Researcher: The target is an ImmA/IrrE family metallo-endopeptidase from the Bacillus subtilis group, possibly just one domain of it.

Its sequence is: MYEICEQLNIIITKNNLGQAEGLLQHLKEEKRYIIHTNENLTHQTFIVAHELGHYFLHKNLNTFKMANCSVVLKDKLEHQANIFASELLLPDKLLKEHLFEIQNLTINQLASFFNLPTHVIQHKHSQLKI

The starting design, a 79-residue minibinder, is: HLSEAEKKEIYSLLAQSLAALIRNGQDDIPFELSKDSPAIIAARKNYMERLKKLVRGGASDEAIMKAFEDFHNIFMALQ

The predicted pose of the binder on its target:
Amino acid sequence: MYEICEQLNIIITKNNLGQAEGLLQHLKEEKRYIIHTNENLTHQTFIVAHELGHYFLHKNLNTFKMANCSVVLKDKLEHQANIFASELLLPDKLLKEHLFEIQNLTINQLASFFNLPTHVIQHKHSQLKI
Amino acid sequence: HLSEAEKKEIYSLLAQSLAALIRNGQDDIPFELSKDSPAIIAARKNYMERLKKLVRGGASDEAIMKAFEDFHNIFMALQ
Repeated sequence: MYEICEQLNIIITKNNLGQAEGLLQHLKEEKRYIIHTNENLTHQTFIVAHELGHYFLHKNLNTFKMANCSVVLKDKLEHQANIFASELLLPDKLLKEHLFEIQNLTINQLASFFNLPTHVIQHKHSQLKI
Repeated sequence: HLSEAEKKEIYSLLAQSLAALIRNGQDDIPFELSKDSPAIIAARKNYMERLKKLVRGGASDEAIMKAFEDFHNIFMALQ
């Protein structure tokens, strides 16, 4: 994960973000981006991957435009970022490589095994019908 | 610094994540909301249209990764 951010010249930092899980910030003058993660949350890698989804799909949507988006559009953008992050962190190849170890695990056990949110496991589980 | 092999692995992972958006019916990306330069907006649009054709046509993983490599080089040059 952090190697991807290094290749893209993206800074990762942890802060107390209150209720927000993560944030993508554009430093226009320096022509670089910062991904902020909420230090109080456990799934830091998923938060970074989610913001990378925004970087590739929704880059430069400023806070003003996001605040004025319809709820439907905002939910669509977040869903796209979640799909991106889920496929980046749990590709089918990785699941197939561990199939013997994971084939009898519950959703919660799989989430612990990969250190990912349960909704990522549920998404992949429905696609692979494991 | 990343090796060329590590860089290729990263590009493959990124390309497959973007391809999965199309497989999950997420092919309507509102690029018009972006404040990026017109050149970057056009590059993202062109890449997404190329990716749609490749995924729907059953293209190999190597072809999907090559399309991302081409886009990434254009994107970095325009930043």

Where does it sit?

Modeller: Mostly against target helices. The binder's first helix lies along a hydrophobic surface formed by target I4, F56, L57, I83, F84 and L88, and the loop after it reaches toward target K59, N60, K65 and K76. All structures and outcomes here are computed predictions rather than laboratory measurements.

Researcher: Take L to I at position 14, in the binder's first helix. The leucine packs against target I4 and F56.

Modeller: That substitution is expected to enhance affinity, and the mutant becomes the incumbent, the best design so far. I14 keeps both partners and adds target L8, so its branched shape may suit this hydrophobic patch. The binder's loop also gains backbone hydrogen bonds with target N62 and K65, although binder Q26 loses one to target Q80.

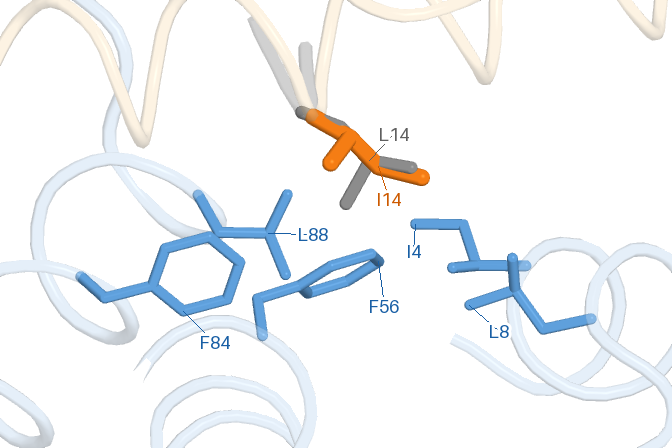
L to I at position 14 beside target I4, L8 and F56, with the old side chain gray, the new one orange and target residues blue. In every panel, a dashed line is a polar contact in that particular model; the description keeps to bonds found in a majority of the models.

Researcher: What about L to F at position 2, near the binder's N-terminus, where the leucine touches target Q7?

Modeller: Predicted affinity is essentially unchanged, so the incumbent stays. The ring reaches target E3 and E6 as well as Q7, but these polar neighbours probably offer little reward for more hydrophobic surface.

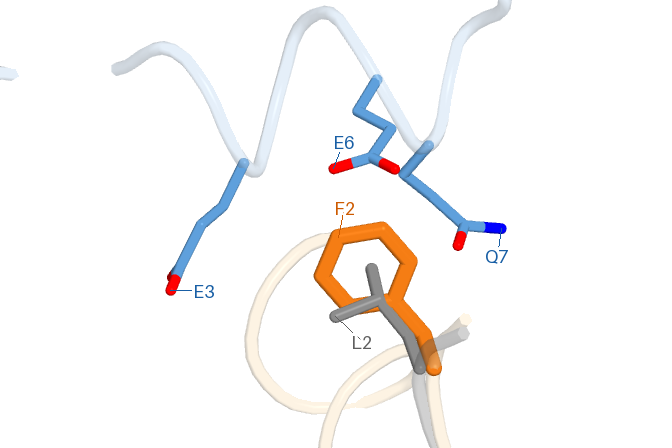
L to F at position 2, with target E3, E6 and Q7.

Researcher: In the first helix, binder A20 rests against target E87. How does A to L at position 20 fare?

Modeller: The modelled interface deteriorates sharply, and the alanine is kept. The mutant has no reliable placement on the target, so its contacts can't be read. Possibly there is too little room for leucine.

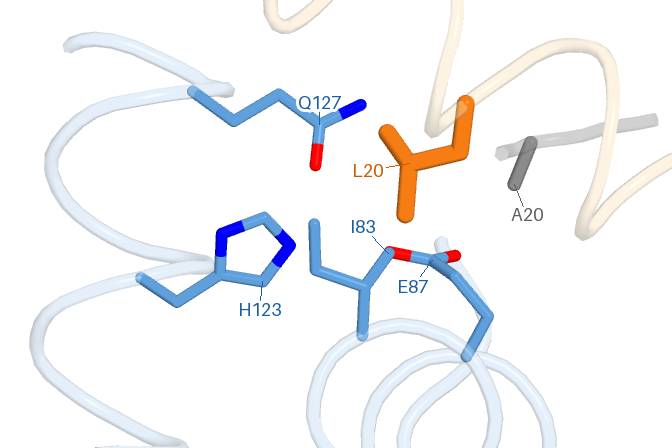
A to L at position 20, with target I83, E87, H123 and Q127.

Researcher: Consider S to Y at position 17. This serine packs against target F84, E87 and L88 and hydrogen-bonds to the L88 backbone.

Modeller: The mutant is expected to be a much weaker binder and is set aside. Its binding arrangement is uncertain. A serine that reaches the target's backbone lies very close to the surface, so a tyrosine ring would likely crowd the site and forfeit that bond.

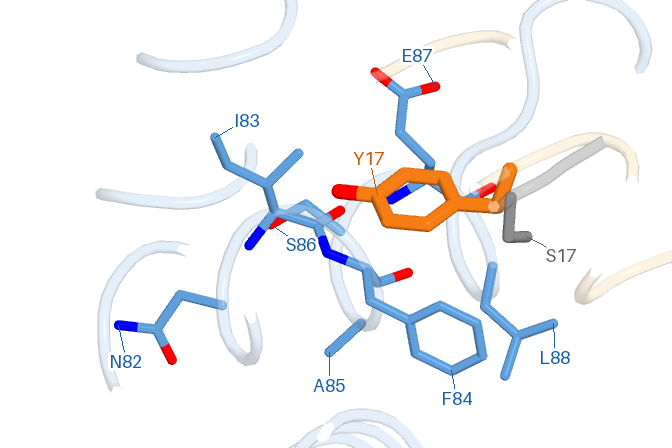
S to Y at position 17, laid onto the earlier design's pose, with target F84, E87 and L88.

Researcher: And Q to A at position 79? The binder's last residue makes a backbone hydrogen bond with target K31.

Modeller: This is expected to reduce affinity, so the glutamine stays. Alanine hardly reaches K31, and binder L18 loses contact with target L57. The longer side chain may help hold the terminus in place.

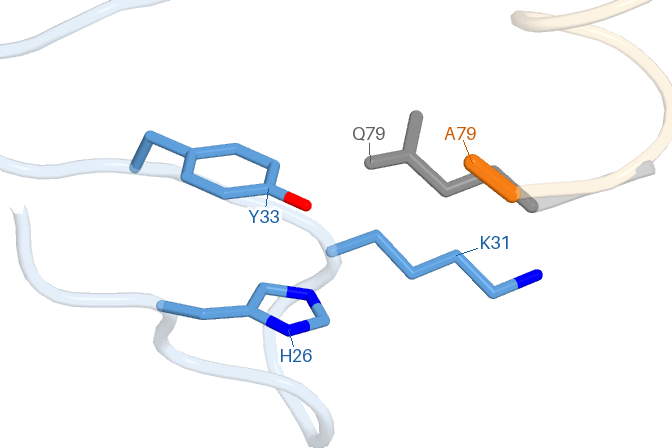
Q to A at position 79, with target H26, K31 and Y33.

Researcher: Two loop substitutions come together: L to I at position 33 and S to E at position 34. Binder L33 packs against target K65 and C69 and shares a backbone hydrogen bond with N62. Binder S34 hydrogen-bonds to the backbone of target K59.

Modeller: The modelled interface deteriorates, and neither is kept. I33 lies against target H58 instead, while E34 only grazes K59. Binder E32 and K35 also lose their backbone bonds to target K65 and N60. The loop seems to have shifted, but neither substitution can be blamed alone.

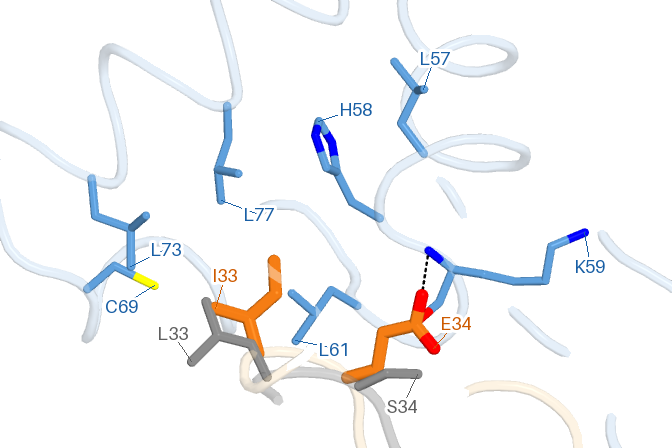
L to I at position 33 and S to E at position 34, with target H58, K59 and C69.

Researcher: What does L to A at position 21 do? This first-helix leucine contacts target L57, Q80, I83 and F84.

Modeller: Predicted affinity falls steeply, leaving the incumbent in place. Alanine retains only a faint contact with I83. Shortening the side chain probably leaves a hollow among hydrophobic residues that the leucine shields from water.

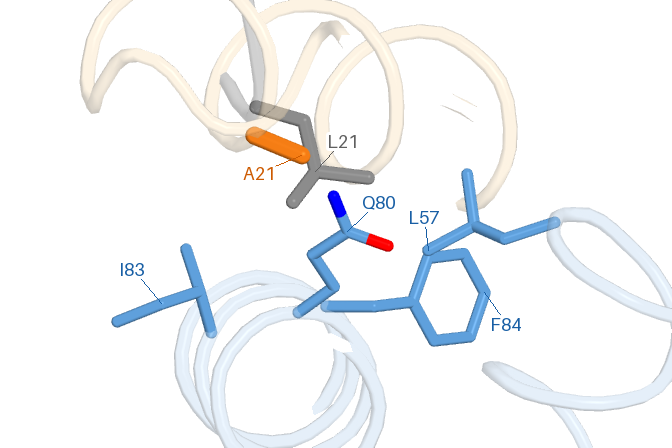
L to A at position 21, with target L57, Q80, I83 and F84.

Researcher: How about A to D at position 20, where the alanine touches target E87?

Modeller: A weaker binder is expected, so it isn't adopted. Aspartate still touches E87, bringing two negative charges together. Repulsion likely adds to the cost of a larger side chain, although the predicted loss is smaller than with leucine.

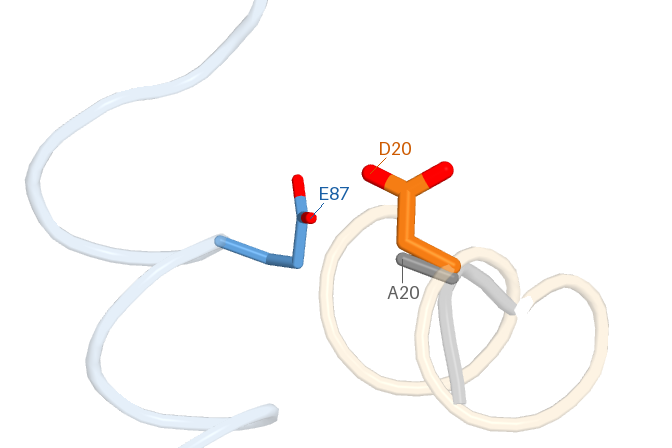
A to D at position 20, with target E87.

Researcher: At the end of the first helix there is N to Q at position 24. The asparagine packs against target I83 and hydrogen-bonds to Q127.

Modeller: The modelled interface improves, and this mutant is the new incumbent. Glutamine hydrogen-bonds to target E87 and H123 while resting against Q127. Its extra methylene apparently brings the amide, which can both donate and accept hydrogen bonds, within reach of those partners.

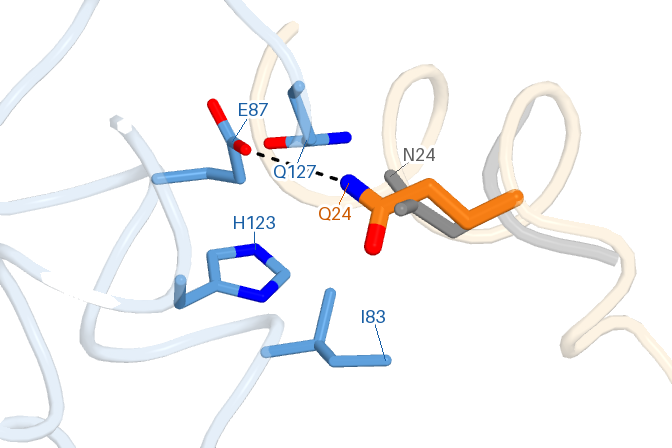
N to Q at position 24, with target I83, E87, H123 and Q127.

Researcher: Take I to W at position 14. In the incumbent, the isoleucine sits against target I4, F56 and F84.

Modeller: Tryptophan is expected to reduce affinity greatly and is not kept. No dependable arrangement of the complex emerges. A patch that accommodates leucine or isoleucine is plausibly too tight for a rigid double ring.

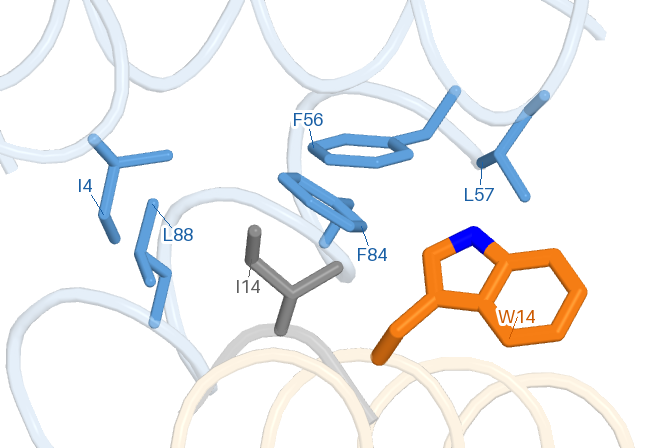
I to W at position 14, with target I4, F56 and F84.

Researcher: And A to F at position 20, again replacing the alanine beside target E87?

Modeller: It is expected to be a far weaker binder, so alanine remains. The ring touches target I83, E87, H123 and Q127, but binder Q24 loses its hydrogen bond to E87, and binder S17 loses packing against E87 and L88. The added contacts seem to come at the neighbours' expense. With leucine and aspartate, this suggests that the position needs to stay small.

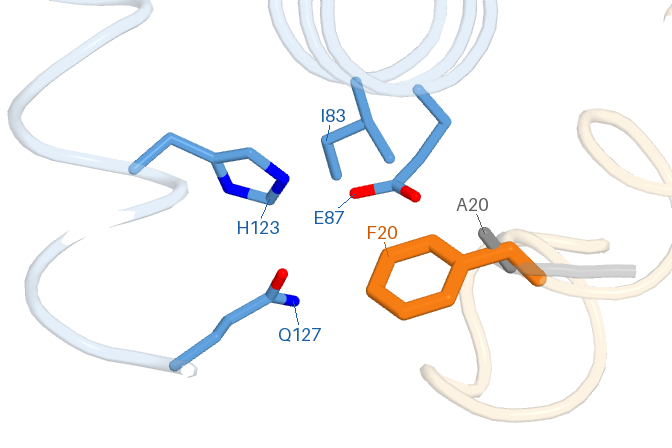
A to F at position 20, with target I83, E87, H123 and Q127.

Researcher: In the binder's third helix, F68 packs against target F56. What happens with F to R at position 68?

Modeller: The modelled interface deteriorates badly, and the incumbent holds. Arginine scarcely meets F56. Binder Y11 also loses a hydrogen bond to target Q7, and binder S17 loses packing. A flexible, charged side chain is probably a poor replacement in an aromatic contact, and it may unsettle the binder's own helices.

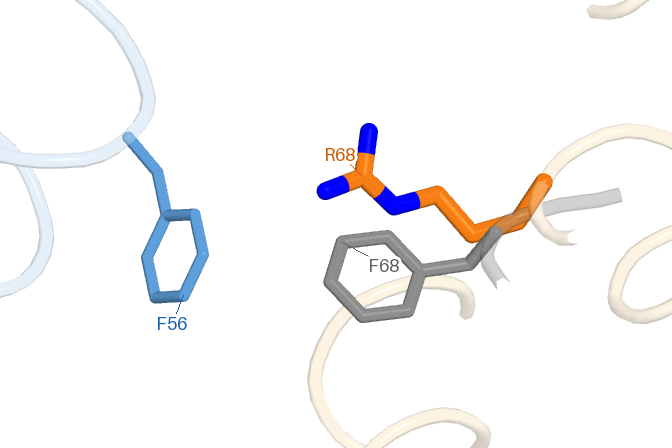
F to R at position 68, with target F56.

Researcher: Further along that helix is F to I at position 75. The ring lies against target K59.

Modeller: Expected affinity stays about level, and the incumbent is retained. Isoleucine only brushes K59, which suggests that this contact contributes little.

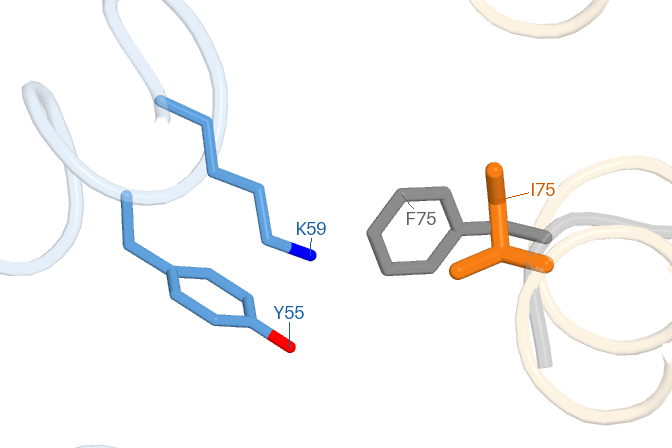
F to I at position 75, with target Y55 and K59.

Researcher: Consider K to G at position 35, in the loop. The lysine packs against target N60, and their backbones share a hydrogen bond.

Modeller: The substitution is expected to reduce affinity and isn't carried forward. The backbone bond survives, but the packing goes. Glycine also makes a loop more flexible, which may raise the cost of ordering it against the target.

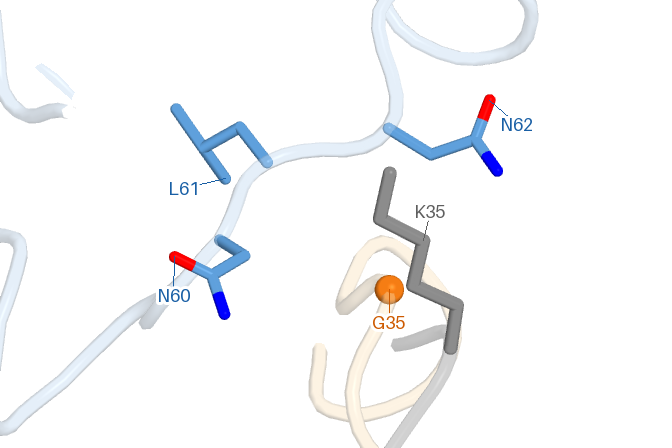
K to G at position 35, with target N60, L61 and N62.

Researcher: What about I to L at position 14 together with Q to L at position 26? Binder I14 contacts target I4, F56 and F84, and Q26, in the loop, touches target I83.

Modeller: This mutant is expected to be a stronger binder and takes over as the incumbent. L14 packs against target I4, L8, F56 and L88. L26 covers target H79 and I83, and its backbone hydrogen-bonds to Q80. A nonpolar side chain plausibly suits I83, and the earlier comparison at 14 favored isoleucine, so position 26 is a tempting explanation. But the background has changed, and neither substitution is isolated here.

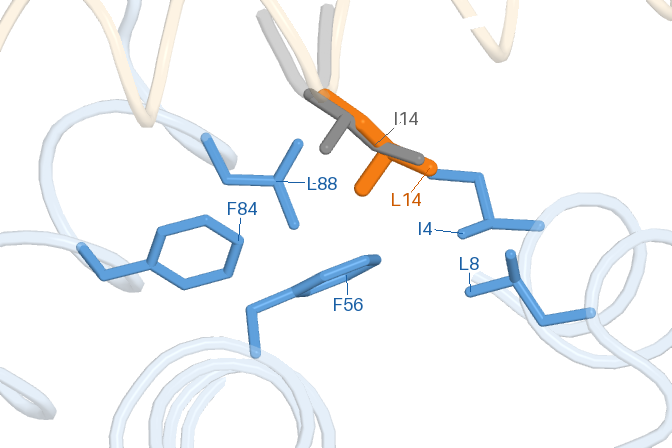
I to L at position 14, with target I4, L8, F56, F84 and L88.

Researcher: Take L to V at position 33. The leucine packs against target K65 and shares a backbone hydrogen bond with N62.

Modeller: The modelled interface deteriorates, so leucine stays. Valine keeps both contacts and adds target M66, while binder R44 loses a hydrogen bond to the backbone of target F56. The local contacts don't explain the result. Valine and isoleucine both branch next to the backbone, which might strain this loop, though the isoleucine came with another substitution.

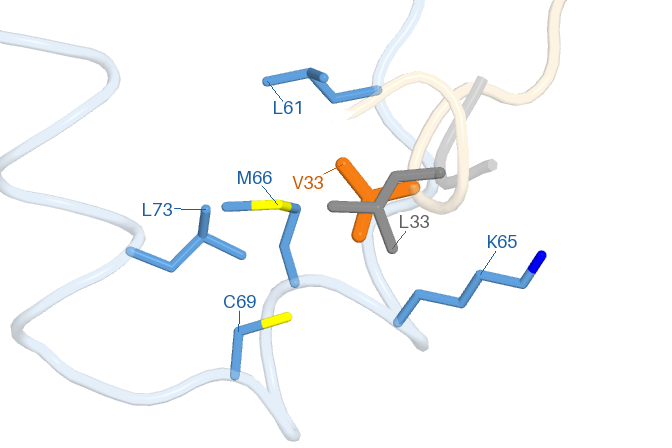
L to V at position 33, with target K65, M66 and C69.

Researcher: Which design comes out best overall?

Modeller: The incumbent carrying N to Q at position 24 and Q to L at position 26, with position 14 back at its original leucine. It is expected to be a far stronger binder than the start, and its interface is predicted with confidence.

Its sequence is: HLSEAEKKEIYSLLAQSLAALIRQGLDDIPFELSKDSPAIIAARKNYMERLKKLVRGGASDEAIMKAFEDFHNIFMALQ

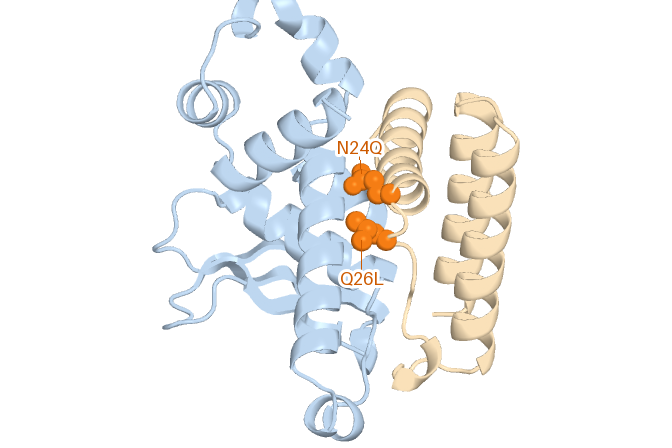
The final complex, with the target pale blue, the binder pale orange and side chains that differ from the start as orange spheres.

Researcher: So what does this target want from a binder?

Modeller: The predictions favor a closely fitted hydrophobic centre: leucine or isoleucine at binder position 14 against target I4 and F56, leucine at 21 against target L57, I83 and F84, and phenylalanine at 68 against target F56. Beside these, they favor small residues, serine at 17 and alanine at 20, and a glutamine at 24 that reaches target E87 and H123. Leucine at 26 belongs to the best design, though its separate contribution is unknown.

They also favor keeping binder L33, S34 and K35, in the loop that hydrogen-bonds to the target's backbone, and the terminal Q79. Positions 2 and 75 appear more tolerant. The changes to avoid are bulk at 17 or 20, tryptophan at 14, negative charge beside target E87, a shortened side chain at 21, arginine at 68, and valine at 33 or glycine at 35.